Mutational analysis of a minibinder against an activator of Hsp90 ATPase 1 family protein

The target is an activator of Hsp90 ATPase 1 family protein, or one domain of it, with the sequence: MEYGRIERTLYVEATPEVVYEVISSPEHLREWWPDEASLDPVPGAVGELVWGDRNDSDASVALLTVVDALPPKLFSFRWGHPADEAADAGNSLFVTFELSPSGTGTTVQMTEIGFRERGWEIAVLEREYNSHIEGWELFLPRLVAYAGKVGAGR

The starting design is a 68-residue minibinder: EIERLPPEDLLRAIARARRVIRRDYRRSYFAGYFLQFLKRLEAAVRAGRASEEARREAERIYRRFVLQ

Predicted complex (target, then binder):
């Protein structure tokens, strides 16, 4: 099945505890992924991510709902759902970060699923999937670099 | 290299990059990040305050989205 799953494996020169903070704390998220972030990293909490200036029509805003928050091993969330709806398979995508100690650092396994469950027509599904592939390719290297810097400072 | 362009040529390059990003990446969640950067750089160039670092980043954006 095409366009249903994105998987990326990364190696970070930082402990799982540091990496967990970098992926779940809004102050760290702002260093590698969105320009603005608000988030309590506890299951059920609803947060917000902004790329660009929220007051500008060019900005992108996404809501997320935390699903798993098991430091330092697992952080997951659904995102892209409307503000007036609870996140579910029909209105959001599901992202998982699994962290494993590896040498002196951490292996990060990231997945994003749920594209087909959104019920999009094939042209929209293809466009959304490819857009998210490109987004992860743009930002995951920043996660690796930034988390490594945080780790080196500890 | 667009990072070394005179101000008027750099402004034209910025405008082209913004048009391409809006045209081809409008629905991509990351587009707002790059459009905001380019808007700020445009203002900085017009004010004579564009840093070398900002110019290098603009070169990376141009290569990624315009030149591919």
């Amino acid at each position: 099945m095409e366009y249903g799953r994105i998987e990326r494996t990364l190696y970070v020169e930082a402990t799982p505890e540091v990496v967990y903070e970098v992926i779940s704390s809004p102050e760290h998220l702002r260093e590698w992924w969105p320009d603005e972030a608000s988030l309590d990293p506890v299951p059920g909490a609803v947060g917000e991510l902004v790329w660009g200036d929220r007051n500008d029509s060019d900005a992108s805003v996404a809501l997320l709902t935390v699903v798993d928050a098991l430091p330092p091993k697992l952080f997951s969330f659904r995102w892209g759902h409307p503000a007036d709806e609870a996140a579910d398979a029909g209105n959001s995508l599901f992202v998982t970060f699994e962290l494993s100690p590896s040498g002196t650092g951490t292996t990060v396994q990231m997945t994003e699923i749920g594209f087909r469950e959104r019920g999009w027509e094939i042209a929209v599904l293809e466009r959304e999937y490819n857009s998210h592939i490109e987004g992860w390719e743009l930002f995951l290297p920043r996660l690796v670099a930034y988390a490594g810097k945080v780790g080196a400072g500890r | 290299e667009i990072e070394r362009l005179p101000p008027e040529d750099l402004l034209r390059a910025i405008a082209r990059a913004r048009r391409v990003i809006r045209r081809d990446y409008r629905r991509s969640y990351f587009a707002g990040y790059f459009l905001q950067f380019l808007k700020r750089l445009e203002a900085a160039v017009r004010a004579g305050r564009a840093s070398e670092e900002a110019r290098r980043e603009a070169e990376r954006i141009y290569r990624r989205f315009v030149l591919q």

Nothing here is measured; all structures and outcomes are computed predictions.

The first trial makes Y29L+L35F+E57R in the binder, and its predicted effect is to weaken binding. In the starting design, loop residue Y29 lies among target W33, W51, W79 and F139 and hydrogen-bonds to the first of these. The smaller leucine meets target W79, G80 and H132 in a shifted pose, while R57 in helix 3 brings a positive charge near target R142. Either change could be costly, and the starting sequence remains the working design.

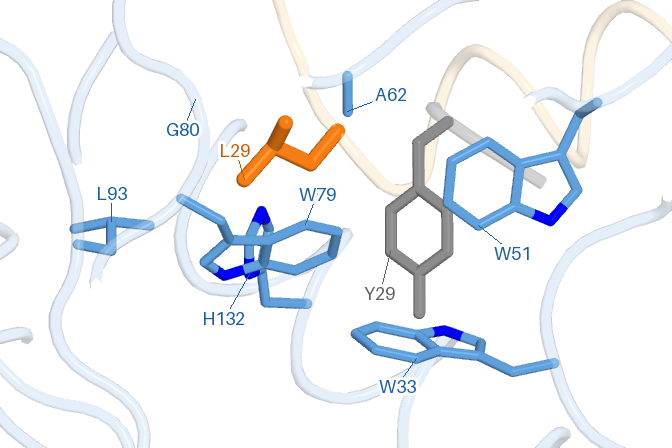
Y29L near target W33, W51, W79 and H132, with the old side chain gray, the new one orange and target residues blue. Throughout, dashed lines are the polar contacts of just the one model drawn; some don't hold up in repeat predictions, and the text doesn't count them.

Computationally, the binder carrying R27N+Y29F+G32A binds comparably to the working design. F29 keeps the aromatic neighbors of the tyrosine without its hydrogen bond to target W33. A32 in helix 2 adds packing against target W51, A59 and S60, and N27 removes a like charge near target R127. Gains and losses may cancel, and the mutations are not kept.

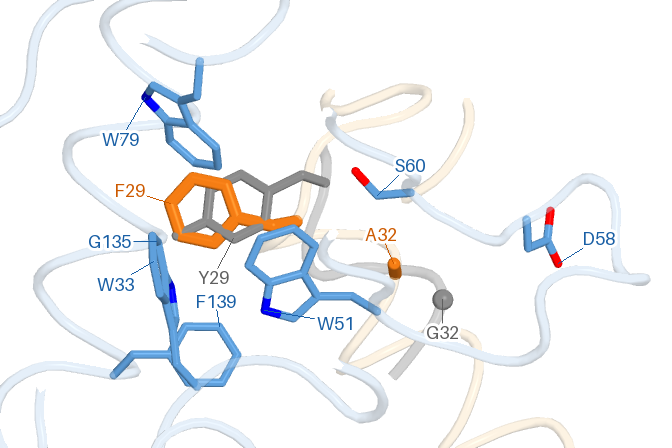
Y29F and G32A with target W33, W51, S60, W79 and F139.

The prediction for Y25M+E57G+R64E is a loss in affinity. Binder positions 25 and 57 make little contact before or after, but R64 in helix 3, which rested on target L138, becomes an acid beside target E134. The pose shifts and binder Y29 loses its hold on target W33. Charge repulsion is a plausible cause, and the working design stands.

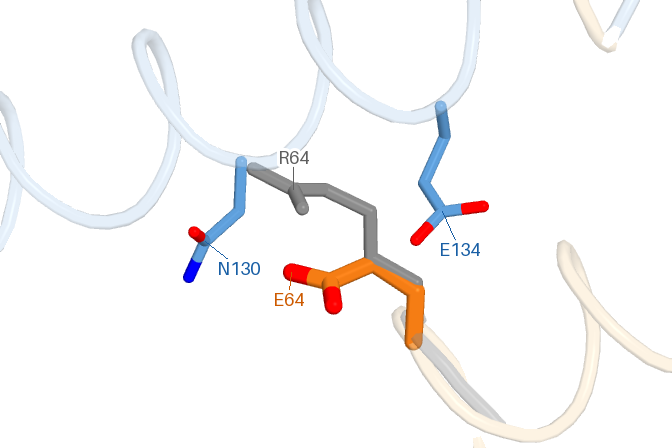
R64E beside target N130 and E134, with the old binder laid onto the new pose.

When F30Q+Y33G+Q36K is made in helix 2, predicted binding rises sharply. F30 lay against target E134, G135, L138 and F139; in a shifted pose, Q30 takes over the site that binder Y29 held among target W33, W51 and W79, including the hydrogen bond to target W33. Glutamine can lie against aromatic rings while offering a polar tip. G33 gives up the tyrosine's contacts with target D35 and R142, perhaps letting the helix settle closer, and K36 leaves target G52 and D53 for a salt bridge with target D35. No single mutation can be credited, and all three enter the working design.

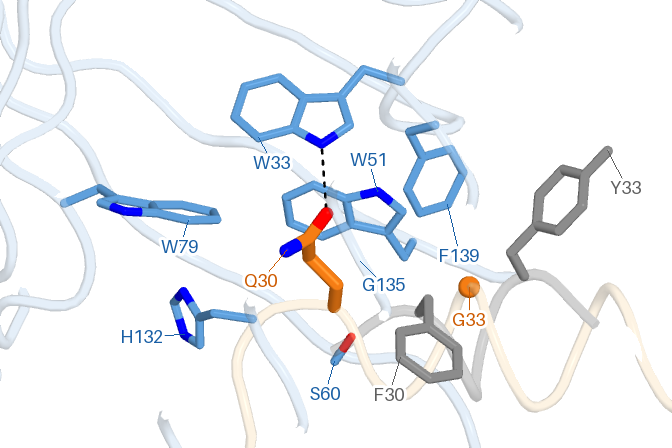
F30Q and Y33G with target W33, W51, W79 and F139.

In silico, R22H+S28N should greatly lower affinity. Loop residue N28 still hydrogen-bonds to target S131, though no longer to target E128. In helix 1, the shorter and mostly neutral H22 loses the arginine's salt bridge to target D58. Binder Y29 also loses its recently acquired hydrogen bonds to target R118 and the backbone of target W79. These losses probably outweigh new bonds from binder R26, and the pair is dropped.

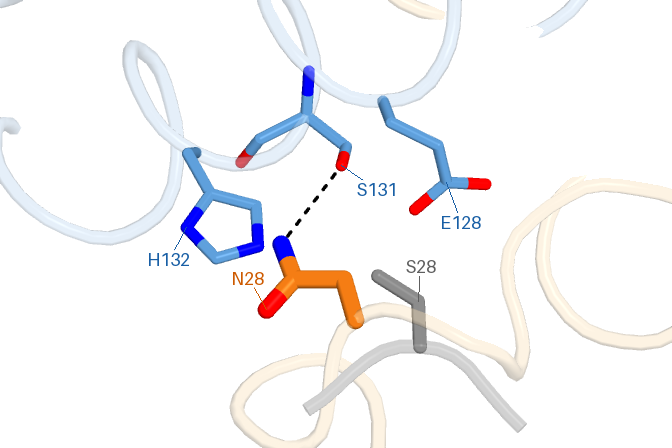
S28N beside target E128, S131 and H132.

The modelled effect of Q30S+F34Y+L35R is to weaken binding severely. No reliable complex emerges, so only the former contacts can be read. Serine is probably too short to replace Q30 in the aromatic pocket, but F34, against target E134, G135 and L138, and L35, against target D58, change as well. The working design is retained.

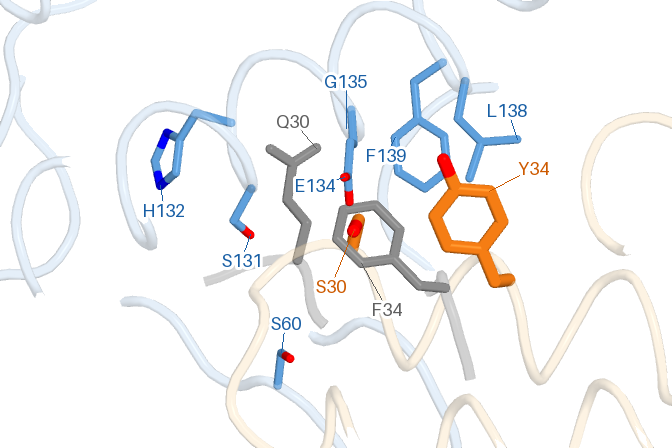
Q30S and F34Y with target E134, G135, L138 and F139.

Computationally, the binder carrying Q30L+L35R compares very unfavorably with the working design, and it too cannot be placed with confidence. Leucine cannot reproduce the glutamine's hydrogen bond to target W33. Because this trial shares L35R with the previous one, however, position 30 cannot take the blame alone. Neither mutation is kept.

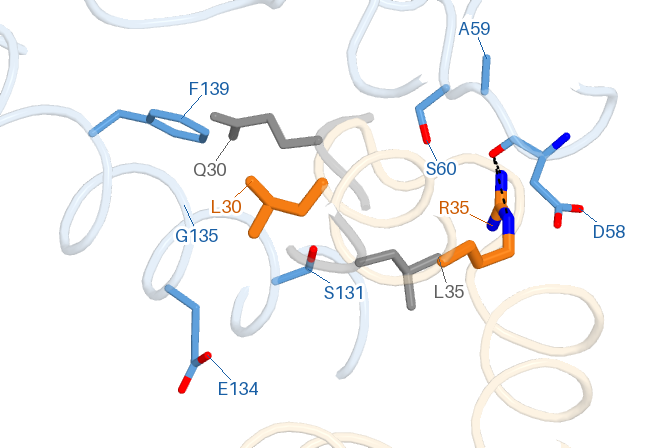
Q30L and L35R with target D58, S60, G135 and F139.

For D24Y+R64I, the expectation is a loss in affinity. Position 24, at the end of helix 1, scarcely engages the target in either form. I64 still touches target N130 and E134 but loses the salt bridge to the latter and the contact with target I133, while binder R60 leaves target E137. This acidic surface appears to prefer a positive partner, and the variant is set aside.

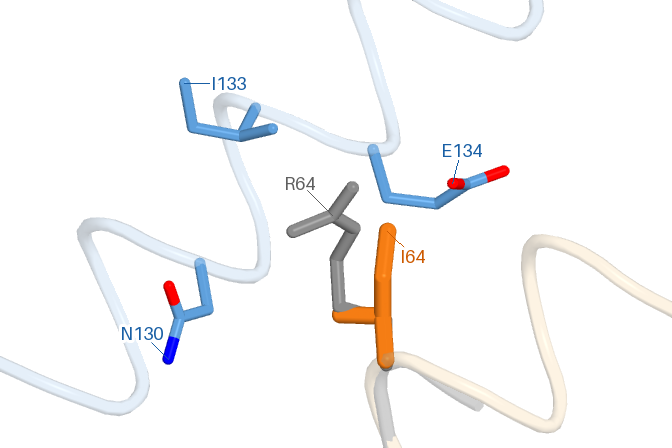
R64I beside target N130, I133 and E134.

With S28E+A31S+E57T, predicted binding goes up. The contacts do not readily explain this: E28 loses the serine's hydrogen bonds to target E128 and S131, S31 only grazes target S60, and T57 gives up a salt bridge with target R142. The one gain is a backbone hydrogen bond from binder D24 to target R127. All three mutations join the working design.

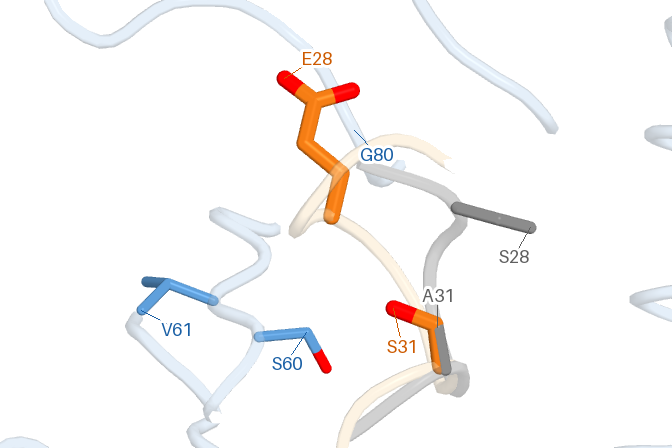
S28E and A31S near target S60, V61 and G80, with the old binder laid onto the new pose.

In silico, G32L+R64K should reduce affinity substantially. No dependable pose is found. G32 in helix 2 approaches closely enough for its backbone to hydrogen-bond to target S60, so leucine may not fit; the alanine tolerated earlier was smaller and belonged to the original pose. Lysine may also serve target E134 less well than arginine. Both mutations are discarded.

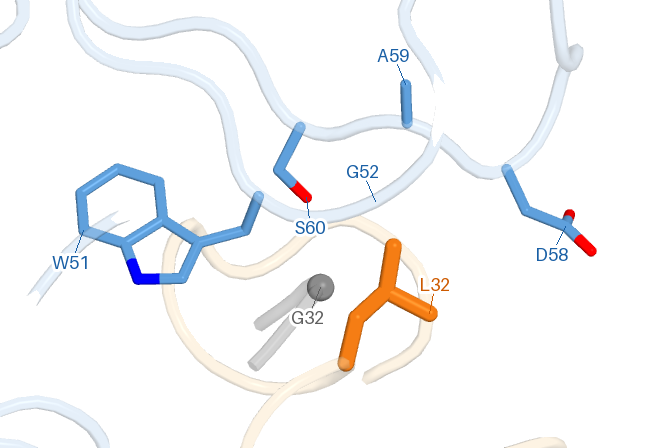
G32L with target W51, G52, D58, A59 and S60.

The computed effect of R27Y+F37I+T57G is to weaken binding markedly. Loop residue R27 hydrogen-bonded to the backbone of target S57, whereas tyrosine only brushes that region. I37 gains contact with target L138, and G57 has no lasting partner. The lost bond may matter, as may the tendency of glycine to destabilize helix 3. The working design is unchanged.

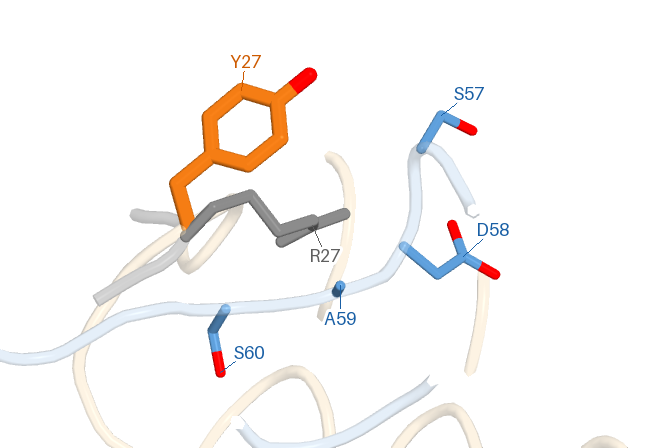
R27Y beside target S57, D58, A59 and S60.

Computationally, the binder carrying E28A+Y29F+Q30F binds far less well than the working design. Position 28 stays peripheral, but the other two return to an arrangement like the starting one. F29, lacking a hydroxyl, loses the bonds to target R118 and the backbone of target W79 and moves into the aromatic pocket, while F30 lies on target E134 and L138. This suggests that Y29 and Q30 together set the preferred pose, and the variant is not adopted.

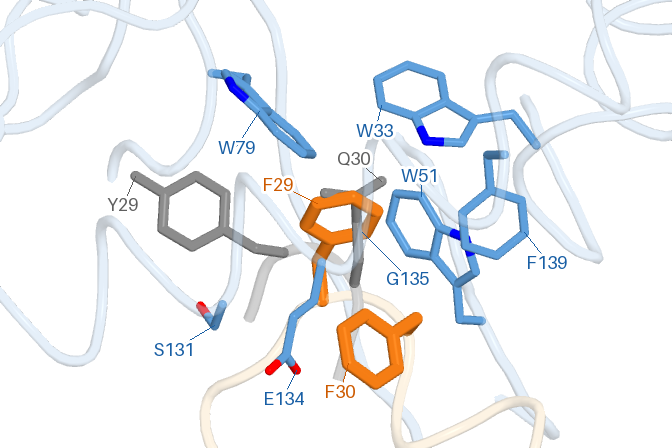
Y29F and Q30F with target W33, W51, W79, E134 and F139.

The prediction for R27S+Y29W+F34L is a large loss in affinity. W29 preserves the packing against target W79, G80, L93 and H132 but not the tyrosine's two side-chain hydrogen bonds, so aromatic bulk alone seems insufficient. S27 also loses the bond to target S57, and L34 no longer reaches target G135. None is carried forward.

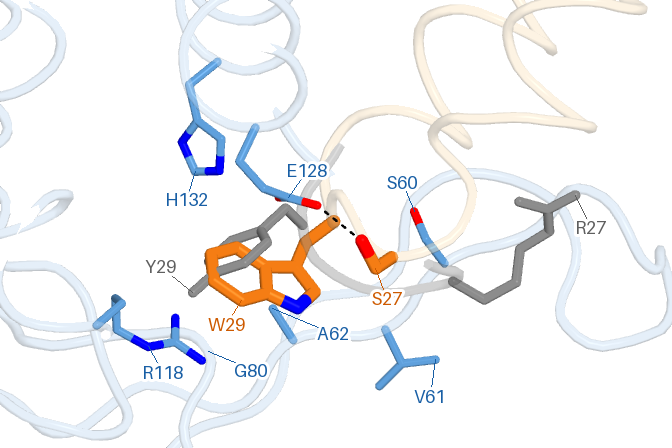
Y29W and R27S with target S60, G80, R118, E128 and H132.

If Y25E+R60H+I61K is introduced, modelled binding falls steeply, and the binder's placement becomes uncertain. Loop residue Y25 had rested on target R127 and S131, while R60 and I61 in helix 3 both met target E134, the arginine through a salt bridge. Losing the ring, the charge pair or the hydrophobic side chain could each contribute. The working design stands.

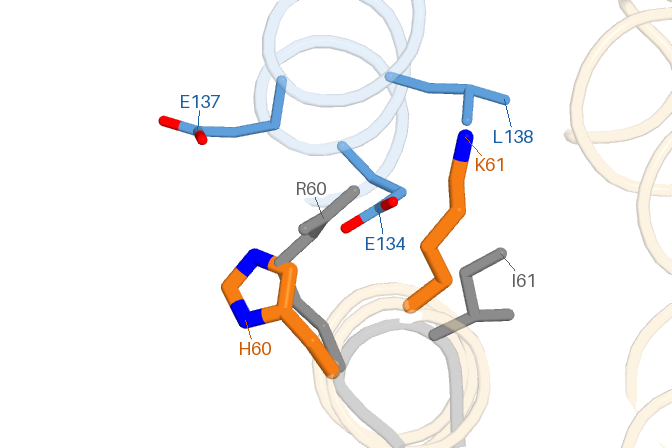
R60H and I61K near target E134, E137 and L138, with the variant laid onto the earlier design's pose.

In silico, R18Q+F65L should raise affinity. Q18 in helix 1 relinquishes a salt bridge to target D58, but binder K39 now forms one there, and binder R26 pairs with target E128. In helix 3, L65 keeps the phenylalanine's contacts with target S131 and E134 and adds target N130. A closer fit or the rearranged charge pairs may be responsible, and both mutations enter the working design.

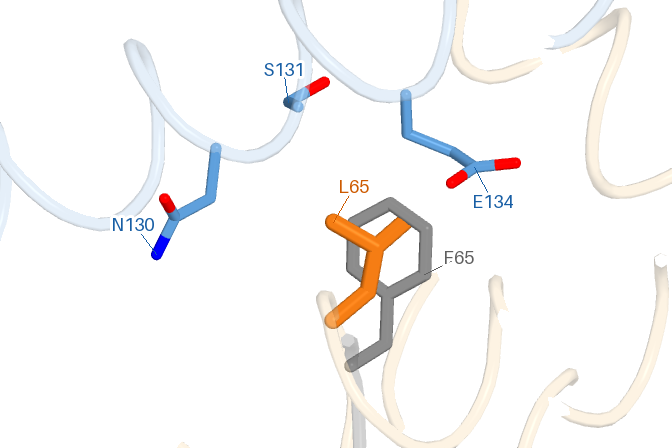
F65L beside target N130, S131 and E134.

The predicted effect of F37Y+I61V+R64K is to weaken binding greatly. Y37 gains contact with target L138, but the shorter V61 nearly loses target E134. K64 still touches that glutamate, without the arginine's salt bridge or its packing against target N130 and I133. Even conservative substitutions seem to sacrifice the reach this surface requires, and the variant is dropped.

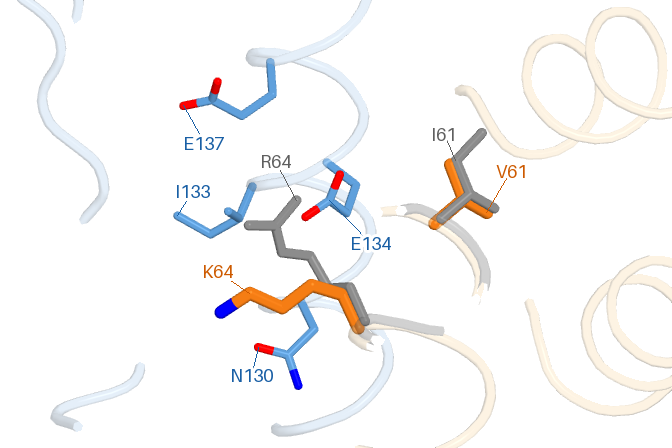
R64K and I61V with target N130, I133, E134 and E137.

Computationally, the binder carrying G32N+G33Y binds much more weakly than the working design and yields no trustworthy pose. The two glycines lay near target S60, with G33 also skirting target W51, L138 and F139. Tyrosine fitted at position 33 in the starting pose, but the present one probably leaves little room at one or both sites. The glycines stay.

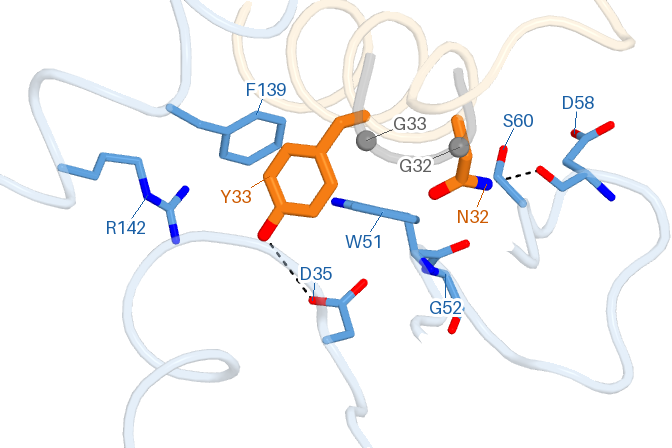
G32N and G33Y with target D35, W51, S60 and F139.

For R22K+R60I+R64K, the expectation is a large loss in affinity. The complex is too uncertain to show new contacts, but each original arginine formed a salt bridge, R22 with target D58 and both R60 and R64 with target E134. Isoleucine removes a charge, and lysine lacks arginine's broad hydrogen-bonding group. Every variant containing R64K fares poorly, although none isolates it. These mutations are not kept.

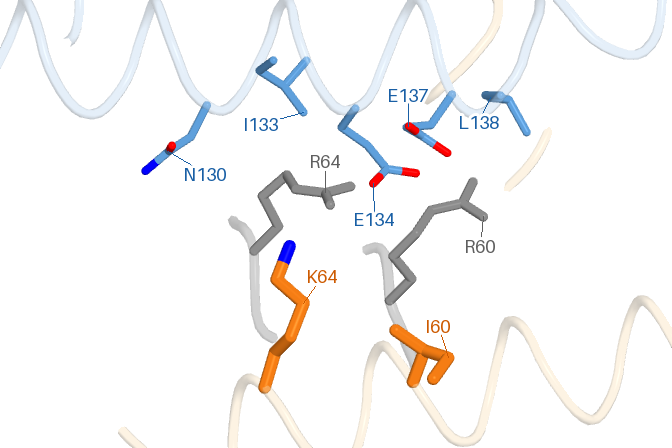
R64K and R60I near target N130, E134 and E137, with the variant laid onto the earlier design's pose.

The best design overall carries R18Q+S28E+F30Q+A31S+Y33G+Q36K+E57T+F65L. It has a confidently modelled interface and is predicted to bind far better than the starting design.

Its sequence is: EIERLPPEDLLRAIARAQRVIRRDYRREYQSGGFLKFLKRLEAAVRAGRASEEARRTAERIYRRLVLQ

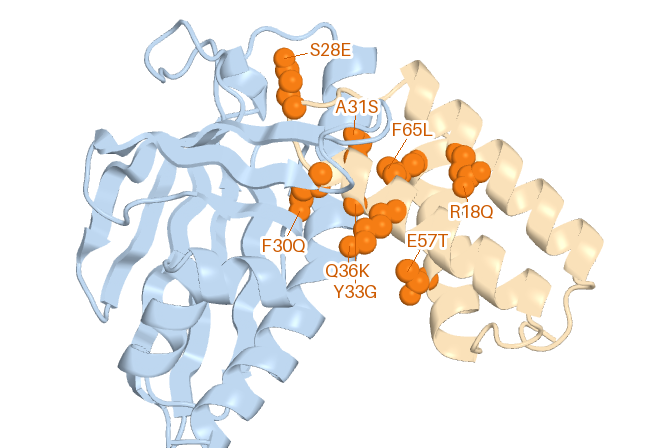
The whole final complex, with the target pale blue, the binder pale orange and side chains that differ from the start as orange spheres.

The predictions favor a binder anchored where the loop enters helix 2. Tyrosine at position 29 combines packing with hydrogen bonds to target R118 and the backbone of target W79, and glutamine at 30 fills the aromatic pocket while bonding to target W33. Glycines at 32 and 33 appear to allow a close approach, flanked by the rings of binder Y25 and F34.

Around this center, the favored side chains are positive ones facing the target's acids: binder R22 and K39 at target D58, binder K36 at target D35, binder R26 at target E128, and binder R60 and R64 at target E134, supported by the aliphatic binder residues I61 and L65. Although the mutations were only evaluated in groups, the predictions argue against bulky residues at binder positions 32 and 33, losing the polar groups at 29 and 30, placing an acid at 64, and shortening the arginines that reach target D58 and E134 in the best design.